Target, a putative transcriptional regulator from Gammaproteobacteria (possibly one domain of it): MSWDALRHCHSVYIFGVGSSGITALDMKHKLMRIGLRGDAVSNNHFMYMQATLLKAGDVAMGVSHSGTSPETVHSLRLARQAGATTVAITHNLGSPLCEEGRFFA

Starting binder, a 119-residue nanobody: QVKLEESGGGLVQAGRSLRLSCAASEHLSRFKLLGWFRQAPGKERESVAVIDVGDGSTSYADSVKGRFTISRDNAKKTLYLQMNSLKPEDTAVYYCAALRYDGDFSMSWGQGTQVTVSS

Computed backbone of the complex, before any changes:
Amino acid sequence: MSWDALRHCHSVYIFGVGSSGITALDMKHKLMRIGLRGDAVSNNHFMYMQATLLKAGDVAMGVSHSGTSPETVHSLRLARQAGATTVAITHNLGSPLCEEGRFFA
Amino acid sequence: QVKLEESGGGLVQAGRSLRLSCAASEHLSRFKLLGWFRQAPGKERESVAVIDVGDGSTSYADSVKGRFTISRDNAKKTLYLQMNSLKPEDTAVYYCAALRYDGDFSMSWGQGTQVTVSS
């Protein structure tokens, strides 16, 4: 998903823990430069809770190098169940994170 | 369906304290996370405080750290929010929320209780 494609969503939330939390913060700063609403969330409790507040028109991105971080996988599942468009950002296409985040054109 | 009922809101002077309660219709052990959210006029609903039912760990929004304390009483099926050193910017409707995981995630919300902090 390109940064330009994100300009039309209501908000973007990026979930990641540990080093993936740093990646999430970097992505937030890039989104701010193109005027998008949202945040990067790296606290596991707030990741879950923020995910439940999302709705159709929102985008949730889950960042996990392994694709197996339980907090990130669960948060992306919650976001999907809440109606958000979910994106998995990982090096491991066979991972649990990729079961929760997809973008269908 | 789980029912959550908040109480303890009201009008209070800045610097004072207030304790919110949230009575649940089920044992608290049935939930993964319990939390308090708030929504000020014209703003998005935001997480304030969360407690993990399994390990008891807590998280707080930066704006309330050191002033608010989340706690629970399992015997009374009640979640609490102790709010000390209240500020006008704490004025909001406060919501109790419970996250369940039983193969799928589901969130239950209370109706909200108004907290108004005057100068």
């Amino acid at each position: 998903m390109s940064w330009d494609a994100l300009r039309h969503c209501h908000s973007v939330y990026i979930f990641g823990v540990g080093s993936s939390g740093i990646t999430a913060l970097d992505m937030k700063h890039k989104l701010m430069r193109i005027g998008l609403r949202g945040d990067a969330v790296s606290n596991n409790h707030f990741m879950y809770m923020q995910a439940t507040l999302l709705k159709a028109g929102d985008v949730a991105m889950g960042v996990s190098h392994s694709g197996t971080s339980p907090e990130t996988v669960h948060s992306l599942r919650l976001a999907r169940q809440a109606g958000a468009t979910t994106v998995a950002i990982t090096h491991n296409l066979g991972s649990p994170l990729c079961e929760e985040g997809r973008f269908f054109a | 369906q789980v029912k959550l009922e908040e109480s303890g809101g009201g009008l209070v002077q800045a610097g004072r304290s207030l304790r919110l309660s949230c009575a649940a219709s089920e044992h608290l052990s049935r939930f993964k996370l319990l939390g308090w959210f708030r929504q000020a006029p014209g703003k998005e609903r935001e997480s304030v405080a969360v407690i993990d039912v399994g390990d008891g760990s807590t998280s707080y929004a930066d704006s309330v750290k050191g002033r608010f304390t989340i706690s629970r009483d399992n015997a009374k099926k009640t979640l609490y929010l102790q709010m000390n050193s209240l500020k006008p910017e704490d004025t909001a409707v406060y919501y109790c929320a419970a996250l369940r995981y039983d193969g799928d995630f589901s969130m239950s919300w209370g109706q909200g209780t108004q907290v108004t902090v005057s100068s």

The site was largely helical. The nanobody's CDR1 and CDR2 loops gathered around the target's Asn43, His45, Phe46, Tyr48 and Met49, its framework covered Leu53, and CDR3 reached His74, Arg77, Leu78 and Gln81. Residues are numbered sequentially along each chain, not by an antibody scheme.

All structures and binding changes here were computed, not observed in experiments. Each step mutated the working design, the best nanobody so far, and was compared with it.

## Step 1: Phe105→Tyr

The binder's Phe105, in CDR3, lay against the target's His74, Arg77 and Leu78. When it became tyrosine, computed binding went down. Tyr105 gained a hydrogen bond to His74 but left Arg77, and the binder's Leu99 moved from Leu78 to Tyr48. The new bond apparently did not repay the disturbed packing.

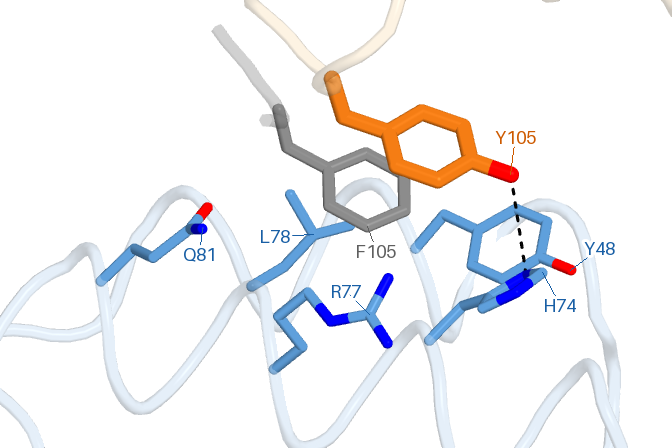
Phe105→Tyr, with the old side chain gray, the new one orange, and target residues including His74, Arg77 and Leu78 blue. In every panel, a dashed line is a polar contact in that particular model; the text counts only contacts that most of the models share.

## Step 2: Ser59→Phe/Phe105→Tyr

The same tyrosine was paired with phenylalanine at CDR2's Ser59, which had hydrogen-bonded to the target's Asn43 and His45 and touched Phe46. The pair scored far below the start in predicted binding, with no reliable placement on the target. Phenylalanine cannot make serine's side-chain hydrogen bonds and may have been too bulky.

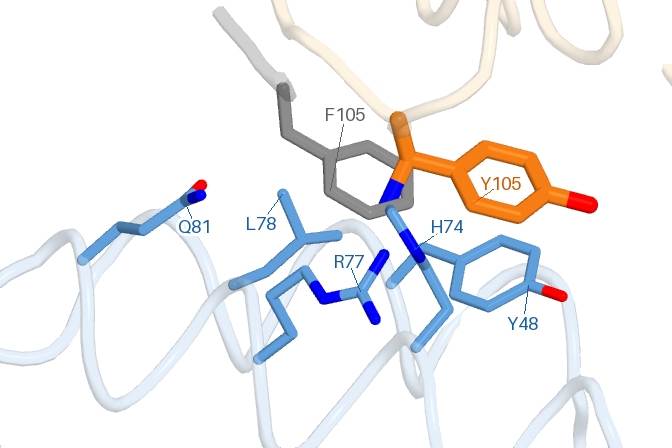
Phe105→Tyr near the target's His74, Arg77 and Leu78.

## Step 3: Lys32→Ser/Phe105→Tyr

This time Phe105→Tyr came with serine in place of CDR1's Lys32, which rested on the target's Tyr48. The combination was predicted to be very damaging, and the binding pose became uncertain. Losing lysine's long carbon chain may have removed support this arrangement needed.

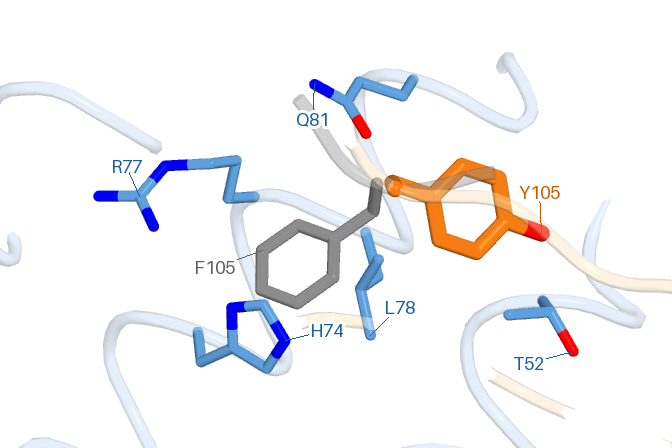
Phe105→Tyr with the target's Thr52, His74, Arg77 and Leu78.

## Step 4: Leu33→Val/Phe105→Tyr

CDR1's Leu33, which touched the target's His45 and Tyr48, was shortened to valine alongside Phe105→Tyr. Computed binding went up, and the pair entered the working design.

The nanobody shifted on the site. Val33 sat against the target's His45, Phe46 and Met49, and Tyr105 against Tyr48, His74 and Leu78. The binder's Lys32 moved from Tyr48 to His45, and its Asp52 gained a hydrogen bond to His45. Since Tyr105 alone had scored lower, valine made the difference in this pairing, probably by letting the surfaces settle together differently.

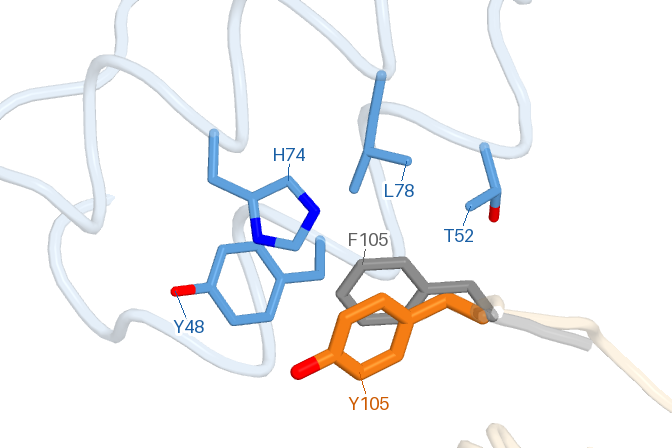
Phe105→Tyr near the target's Tyr48, His74 and Leu78, with the old binder laid onto the new pose.

## Step 5: Leu99→Thr

CDR3's Leu99, by then in contact with the target's Tyr48 and Met49, became threonine. Computed binding fell sharply, and no dependable pose emerged. A shorter, more polar side chain probably could not cover these greasy neighbors.

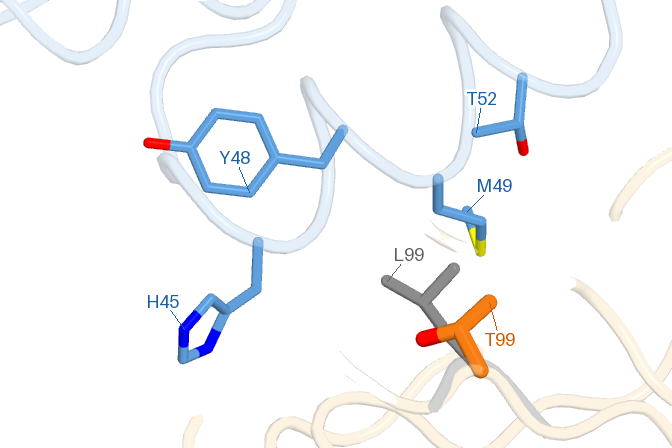
Leu99→Thr laid onto the earlier pose, beside the target's Tyr48 and Met49.

## Step 6: Val33→Thr

The binder's Val33, nestled among the target's His45, Phe46 and Met49, was exchanged for threonine. This was predicted to be severely damaging and left the complex poorly defined. Threonine has nearly valine's shape, so the likely cost was burying a hydroxyl where a methyl group had been.

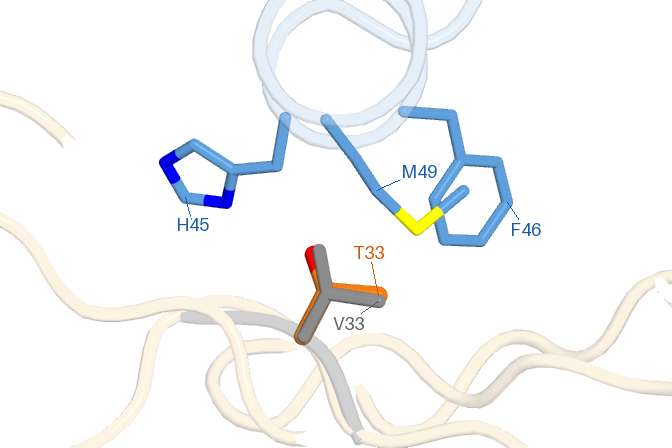
Val33→Thr laid onto the earlier pose, among the target's His45, Phe46 and Met49.

## Step 7: Ile51→Trp

Ile51 in CDR2 only grazed the target's Phe46. With tryptophan there, the model scored the nanobody far below the working design and could not place it with confidence. So slight a contact hardly explains this, but the position usually faces a nanobody's core, where tryptophan could have distorted the loop.

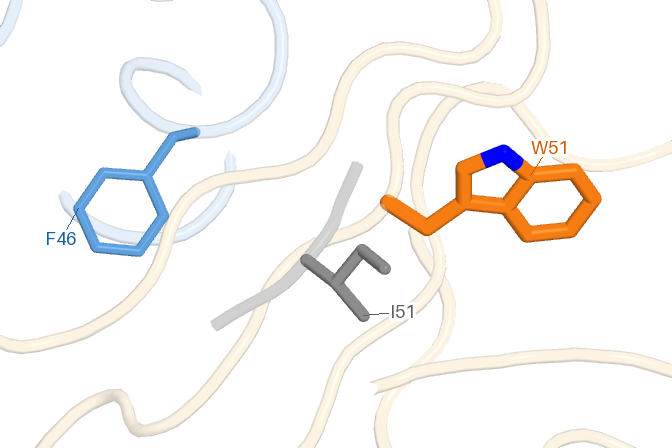
Ile51→Trp near the target's Phe46.

## Step 8: Tyr105→Leu

The binder's Tyr105, spanning the target's Tyr48, His74 and Leu78, was replaced by leucine. Computed binding dropped steeply. Leu105 still met Tyr48 and His74 but not Leu78, suggesting that the reach of an aromatic ring mattered as well as hydrophobicity.

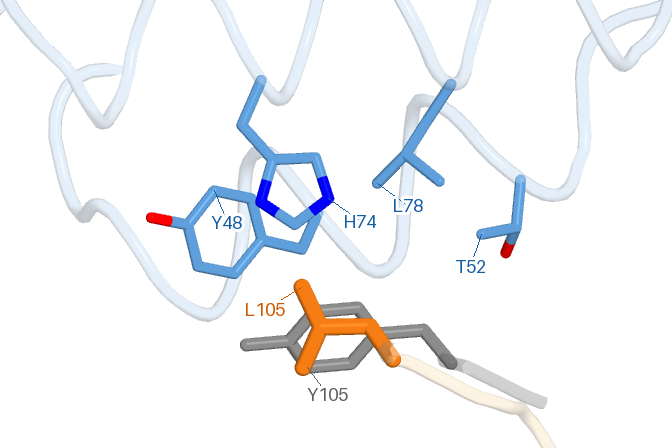
Tyr105→Leu with the target's Tyr48, His74 and Leu78.

## Step 9: Val50→Tyr

CDR2's Val50 touched the target's Phe46 and Met49. Enlarging it to tyrosine was predicted to be advantageous, and the mutation was carried forward.

Tyr50 had the same partners, but its ring presumably covered them more fully. Elsewhere, the binder's Ser57 traded a hydrogen bond to Asn43 for packing on Phe46, and its Asp104 gained a hydrogen bond to His74, so the benefit may not have been purely local.

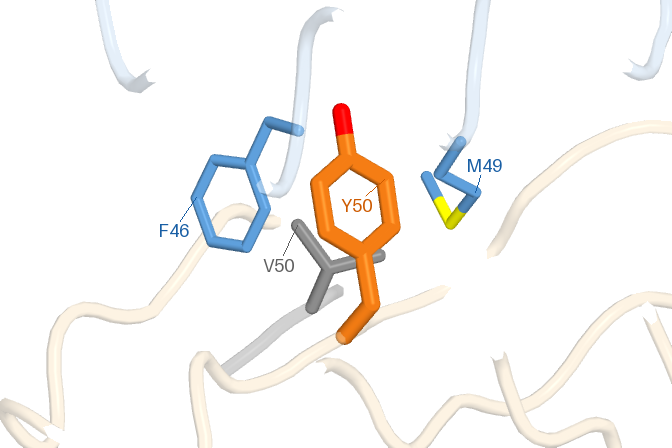
Val50→Tyr against the target's Phe46 and Met49.

## Step 10: Val33→Thr/Thr58→Ala

Threonine again replaced Val33, the binder's contact with the target's His45, Phe46 and Met49, while CDR2's Thr58, at the fringe of Phe46, became alanine. Computed binding went far down, with no trustworthy pose. Val33→Thr had done the same alone in step 6, making it the likelier cause.

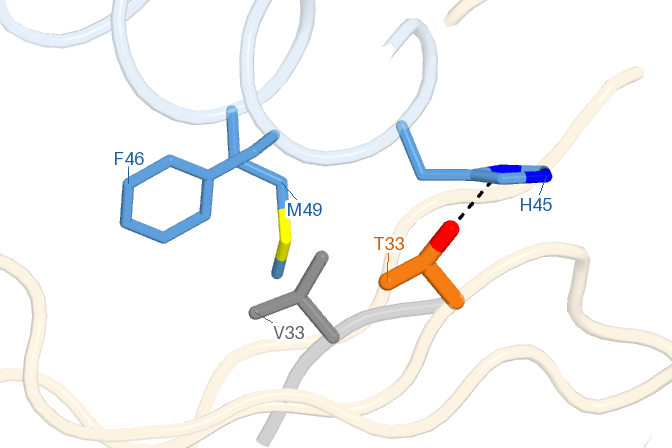
Val33→Thr beside the target's His45, Phe46 and Met49.

## Step 11: Ser57→Arg/Leu99→Arg

Arginine replaced both the binder's Ser57, next to the target's Phe46, and its Leu99, next to Tyr48 and Met49. The variant scored far below the working design, and the model found no convincing pose. Long, charged side chains probably suited these nonpolar surfaces poorly, though their effects could not be separated.

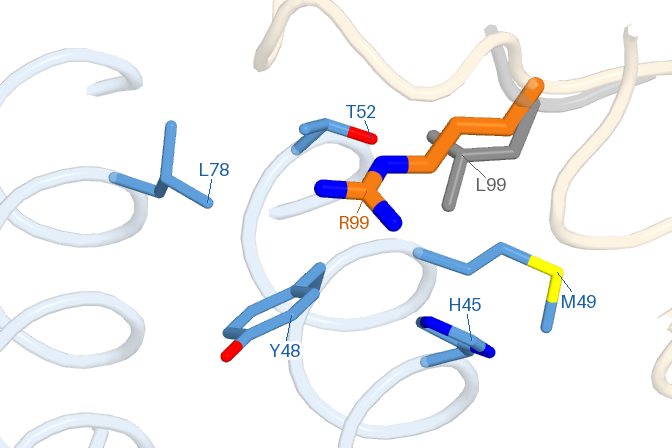
Leu99→Arg laid onto the earlier pose, near the target's Tyr48 and Met49.

## Step 12: Asp104→Tyr

CDR3's Asp104 formed a hydrogen bond with the target's His74 and a salt bridge with Arg77. Changing it to tyrosine lowered computed binding. Tyr104 found no lasting partner, so giving up the carboxylate's interactions was the likely cost.

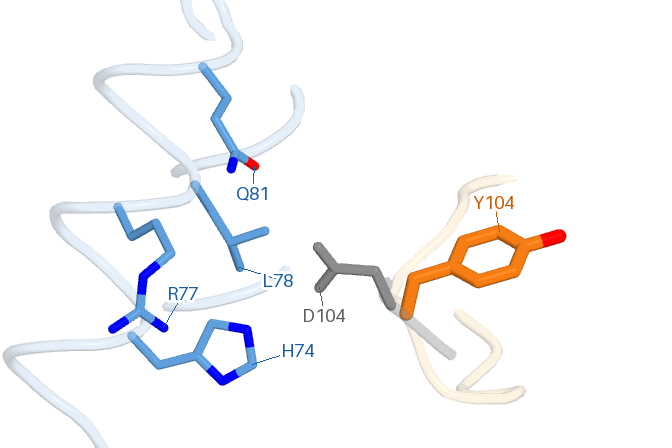
Asp104→Tyr near the target's His74 and Arg77.

## Step 13: Lys32→Ser/Gly54→Asp

The binder's Lys32, lying against the target's His45, became serine, and CDR2's Gly54, which had no steady contact, became aspartate. Together they were predicted to be advantageous, and both joined the working design.

Ser32 and Asp54 both touched His45, and the binder's Phe37 regained a contact with Met49. A more negative surface may have suited the histidine, but neither mutation was tested alone. Ser32 had fared very differently in step 3, when it replaced a lysine resting on Tyr48, so context probably mattered.

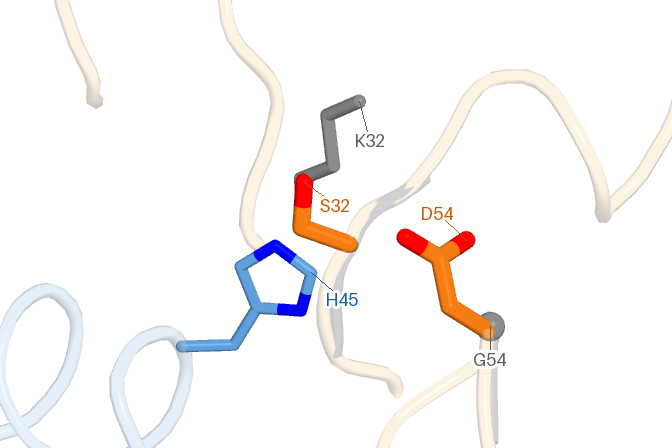
Lys32→Ser/Gly54→Asp around the target's His45.

## Step 14: Asp52→Leu/Asp104→His

The binder's Asp52, which hydrogen-bonded to the target's Asn43 and His45 and touched Phe46, became leucine. Its Asp104, the partner of His74 and Arg77, became histidine. Computed binding plunged, and the pose was no longer credible. Polar anchors in both CDR2 and CDR3 had probably been lost at once.

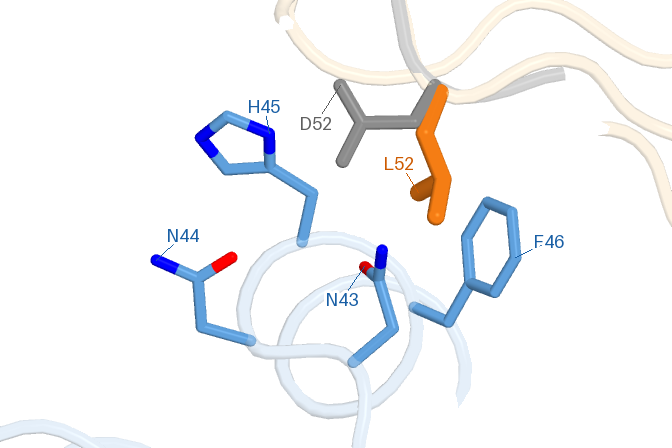
Asp52→Leu laid onto the earlier pose, near the target's Asn43, His45 and Phe46.

## Step 15: Tyr50→Val/Asp104→His

The binder's Tyr50, covering the target's Phe46 and Met49, reverted to valine, while histidine replaced Asp104 opposite His74 and Arg77. The predicted effect was very damaging. Val50 kept Phe46 but lost Met49, and His104 engaged nothing steadily. Steps 9 and 12 suggested that both losses contributed.

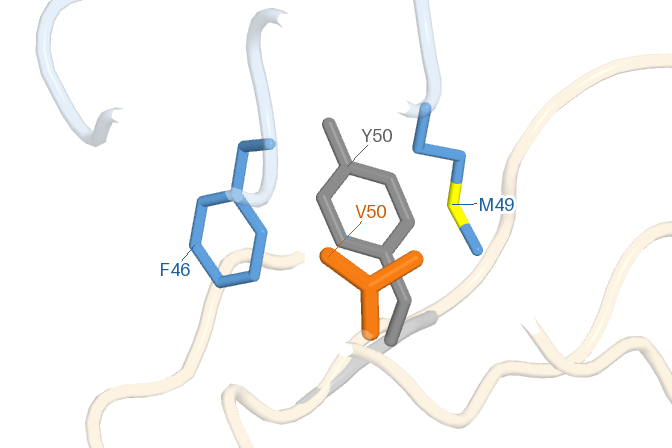
Tyr50→Val with the target's Phe46 and Met49.

## Step 16: Val33→Leu/Met107→Ala

The binder's Val33, against the target's His45, Phe46 and Met49, returned to leucine, and CDR3's Met107, also on Met49, was trimmed to alanine. In predicted binding, this scored far below the working design. Both positions kept their partners, but the binder's Tyr50 lost Met49, its Asp52 lost Phe46 and its Tyr105 lost Leu78. Leucine may have pushed the surfaces apart, or alanine may have left a gap.

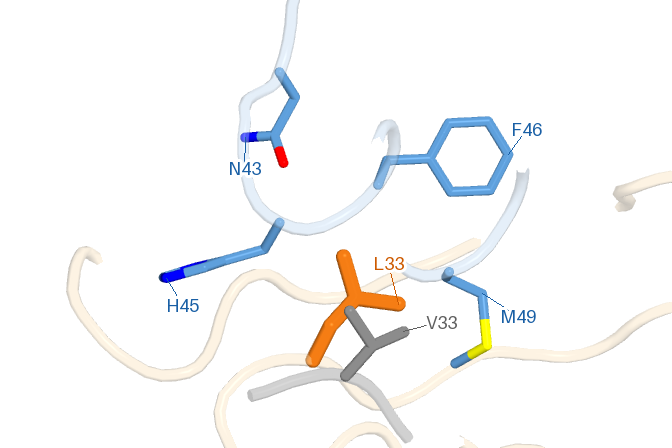
Val33→Leu among the target's His45, Phe46 and Met49.

## Step 17: Asp52→Gln

The binder's Asp52, hydrogen-bonded to the target's Asn43 and His45, was changed on its own to glutamine. Computed binding went down heavily, and the nanobody had no well-defined position. Glutamine can form hydrogen bonds but is longer and uncharged, so aspartate's short reach, its charge or both seemed to matter.

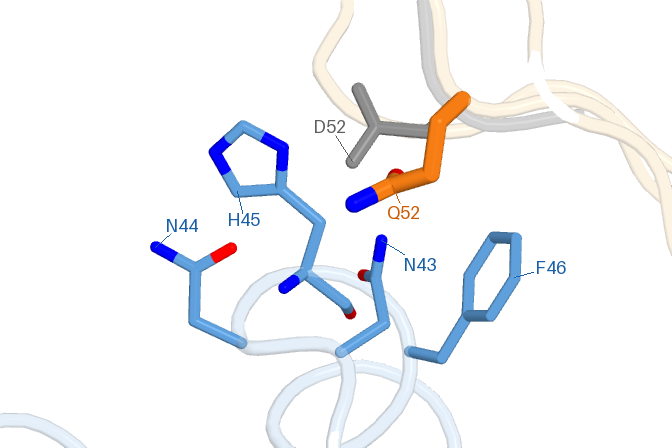
Asp52→Gln laid onto the earlier pose, near the target's Asn43, His45 and Phe46.

## Step 18: Ser57→Asp/Tyr105→Arg

Aspartate replaced the binder's Ser57, beside the target's Phe46, and arginine replaced Tyr105, on Tyr48, His74 and Leu78. The pair was predicted to be highly damaging. Asp57 hydrogen-bonded to Asn43, but Arg105 missed Leu78, and the binder's Asp104 lost its links to His74 and Arg77. Removing the ring may have unsettled this stretch of CDR3.

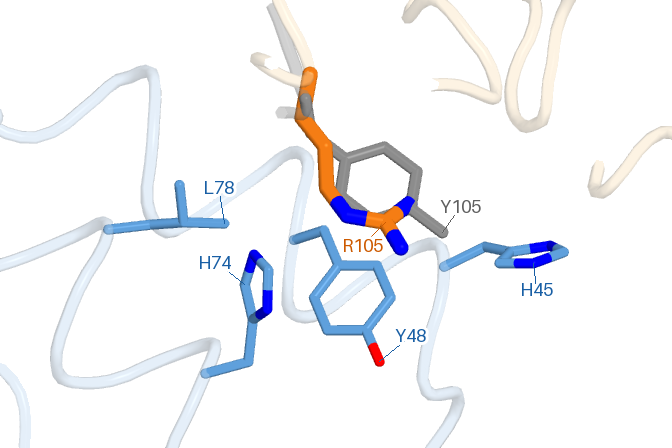
Tyr105→Arg with the target's Tyr48, His74 and Leu78.

## Step 19: Ser32→Leu/Tyr105→Gly

The binder's Ser32, on the target's His45, became leucine, and its Tyr105, on Tyr48, His74 and Leu78, became glycine. Computed binding fell a long way. Leu32 stayed on His45, but Gly105 merely brushed the target's Thr52, and the binder's Asp104 again lost both partners. As in steps 8 and 18, the missing ring was the likely cause.

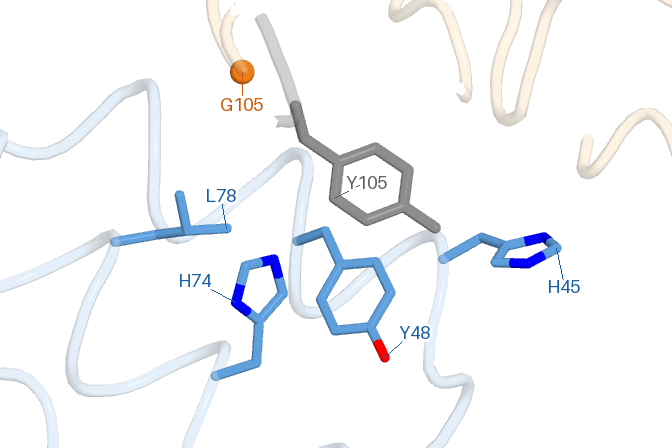
Tyr105→Gly near the target's Tyr48, His74 and Leu78.

## The final design

The best design was the one from step 13, carrying Lys32→Ser/Leu33→Val/Val50→Tyr/Gly54→Asp/Phe105→Tyr. It scored far above the start in predicted binding, with a confidently modelled interface.

Final sequence: QVKLEESGGGLVQAGRSLRLSCAASEHLSRFSVLGWFRQAPGKERESVAYIDVDDGSTSYADSVKGRFTISRDNAKKTLYLQMNSLKPEDTAVYYCAALRYDGDYSMSWGQGTQVTVSS

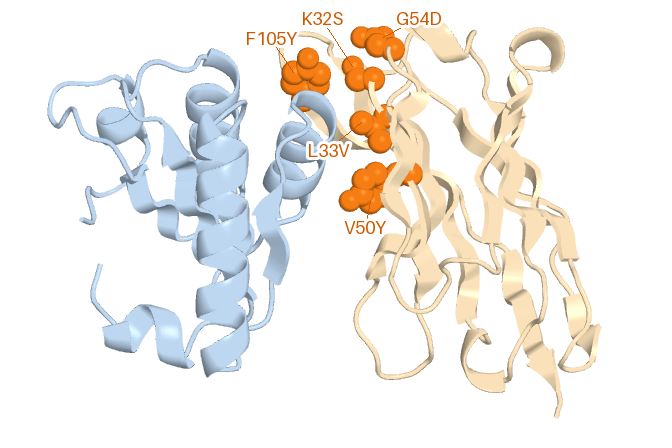
The final complex, with the target pale blue, the binder pale orange and side chains that differ from the start as orange spheres.

## What this target wants

The predictions favored close, nonpolar packing on the target's Phe46, Tyr48 and Met49, supplied by the binder's Val33, Tyr50, Leu99 and Met107. Position 105 did best with an aromatic ring, which in the final pose spanned Tyr48, His74 and Leu78. The framework's Phe37 and Trp109 covered the target's Leu53, and its Glu44 met His10 and Lys55, though these three were never varied.

Around that center, the predictions favored short acidic side chains on the binder: Asp52 for the target's Asn43 and His45, and Asp104 for His74 and Arg77. Ser32 and Asp54 were favored as a pair beside His45.

The predictions argued against polar residues at binder positions 33 and 99, tryptophan at 51, replacing Asp52 or Asp104, and losing the ring at 105. Even near-matches such as threonine for valine carried large computed costs.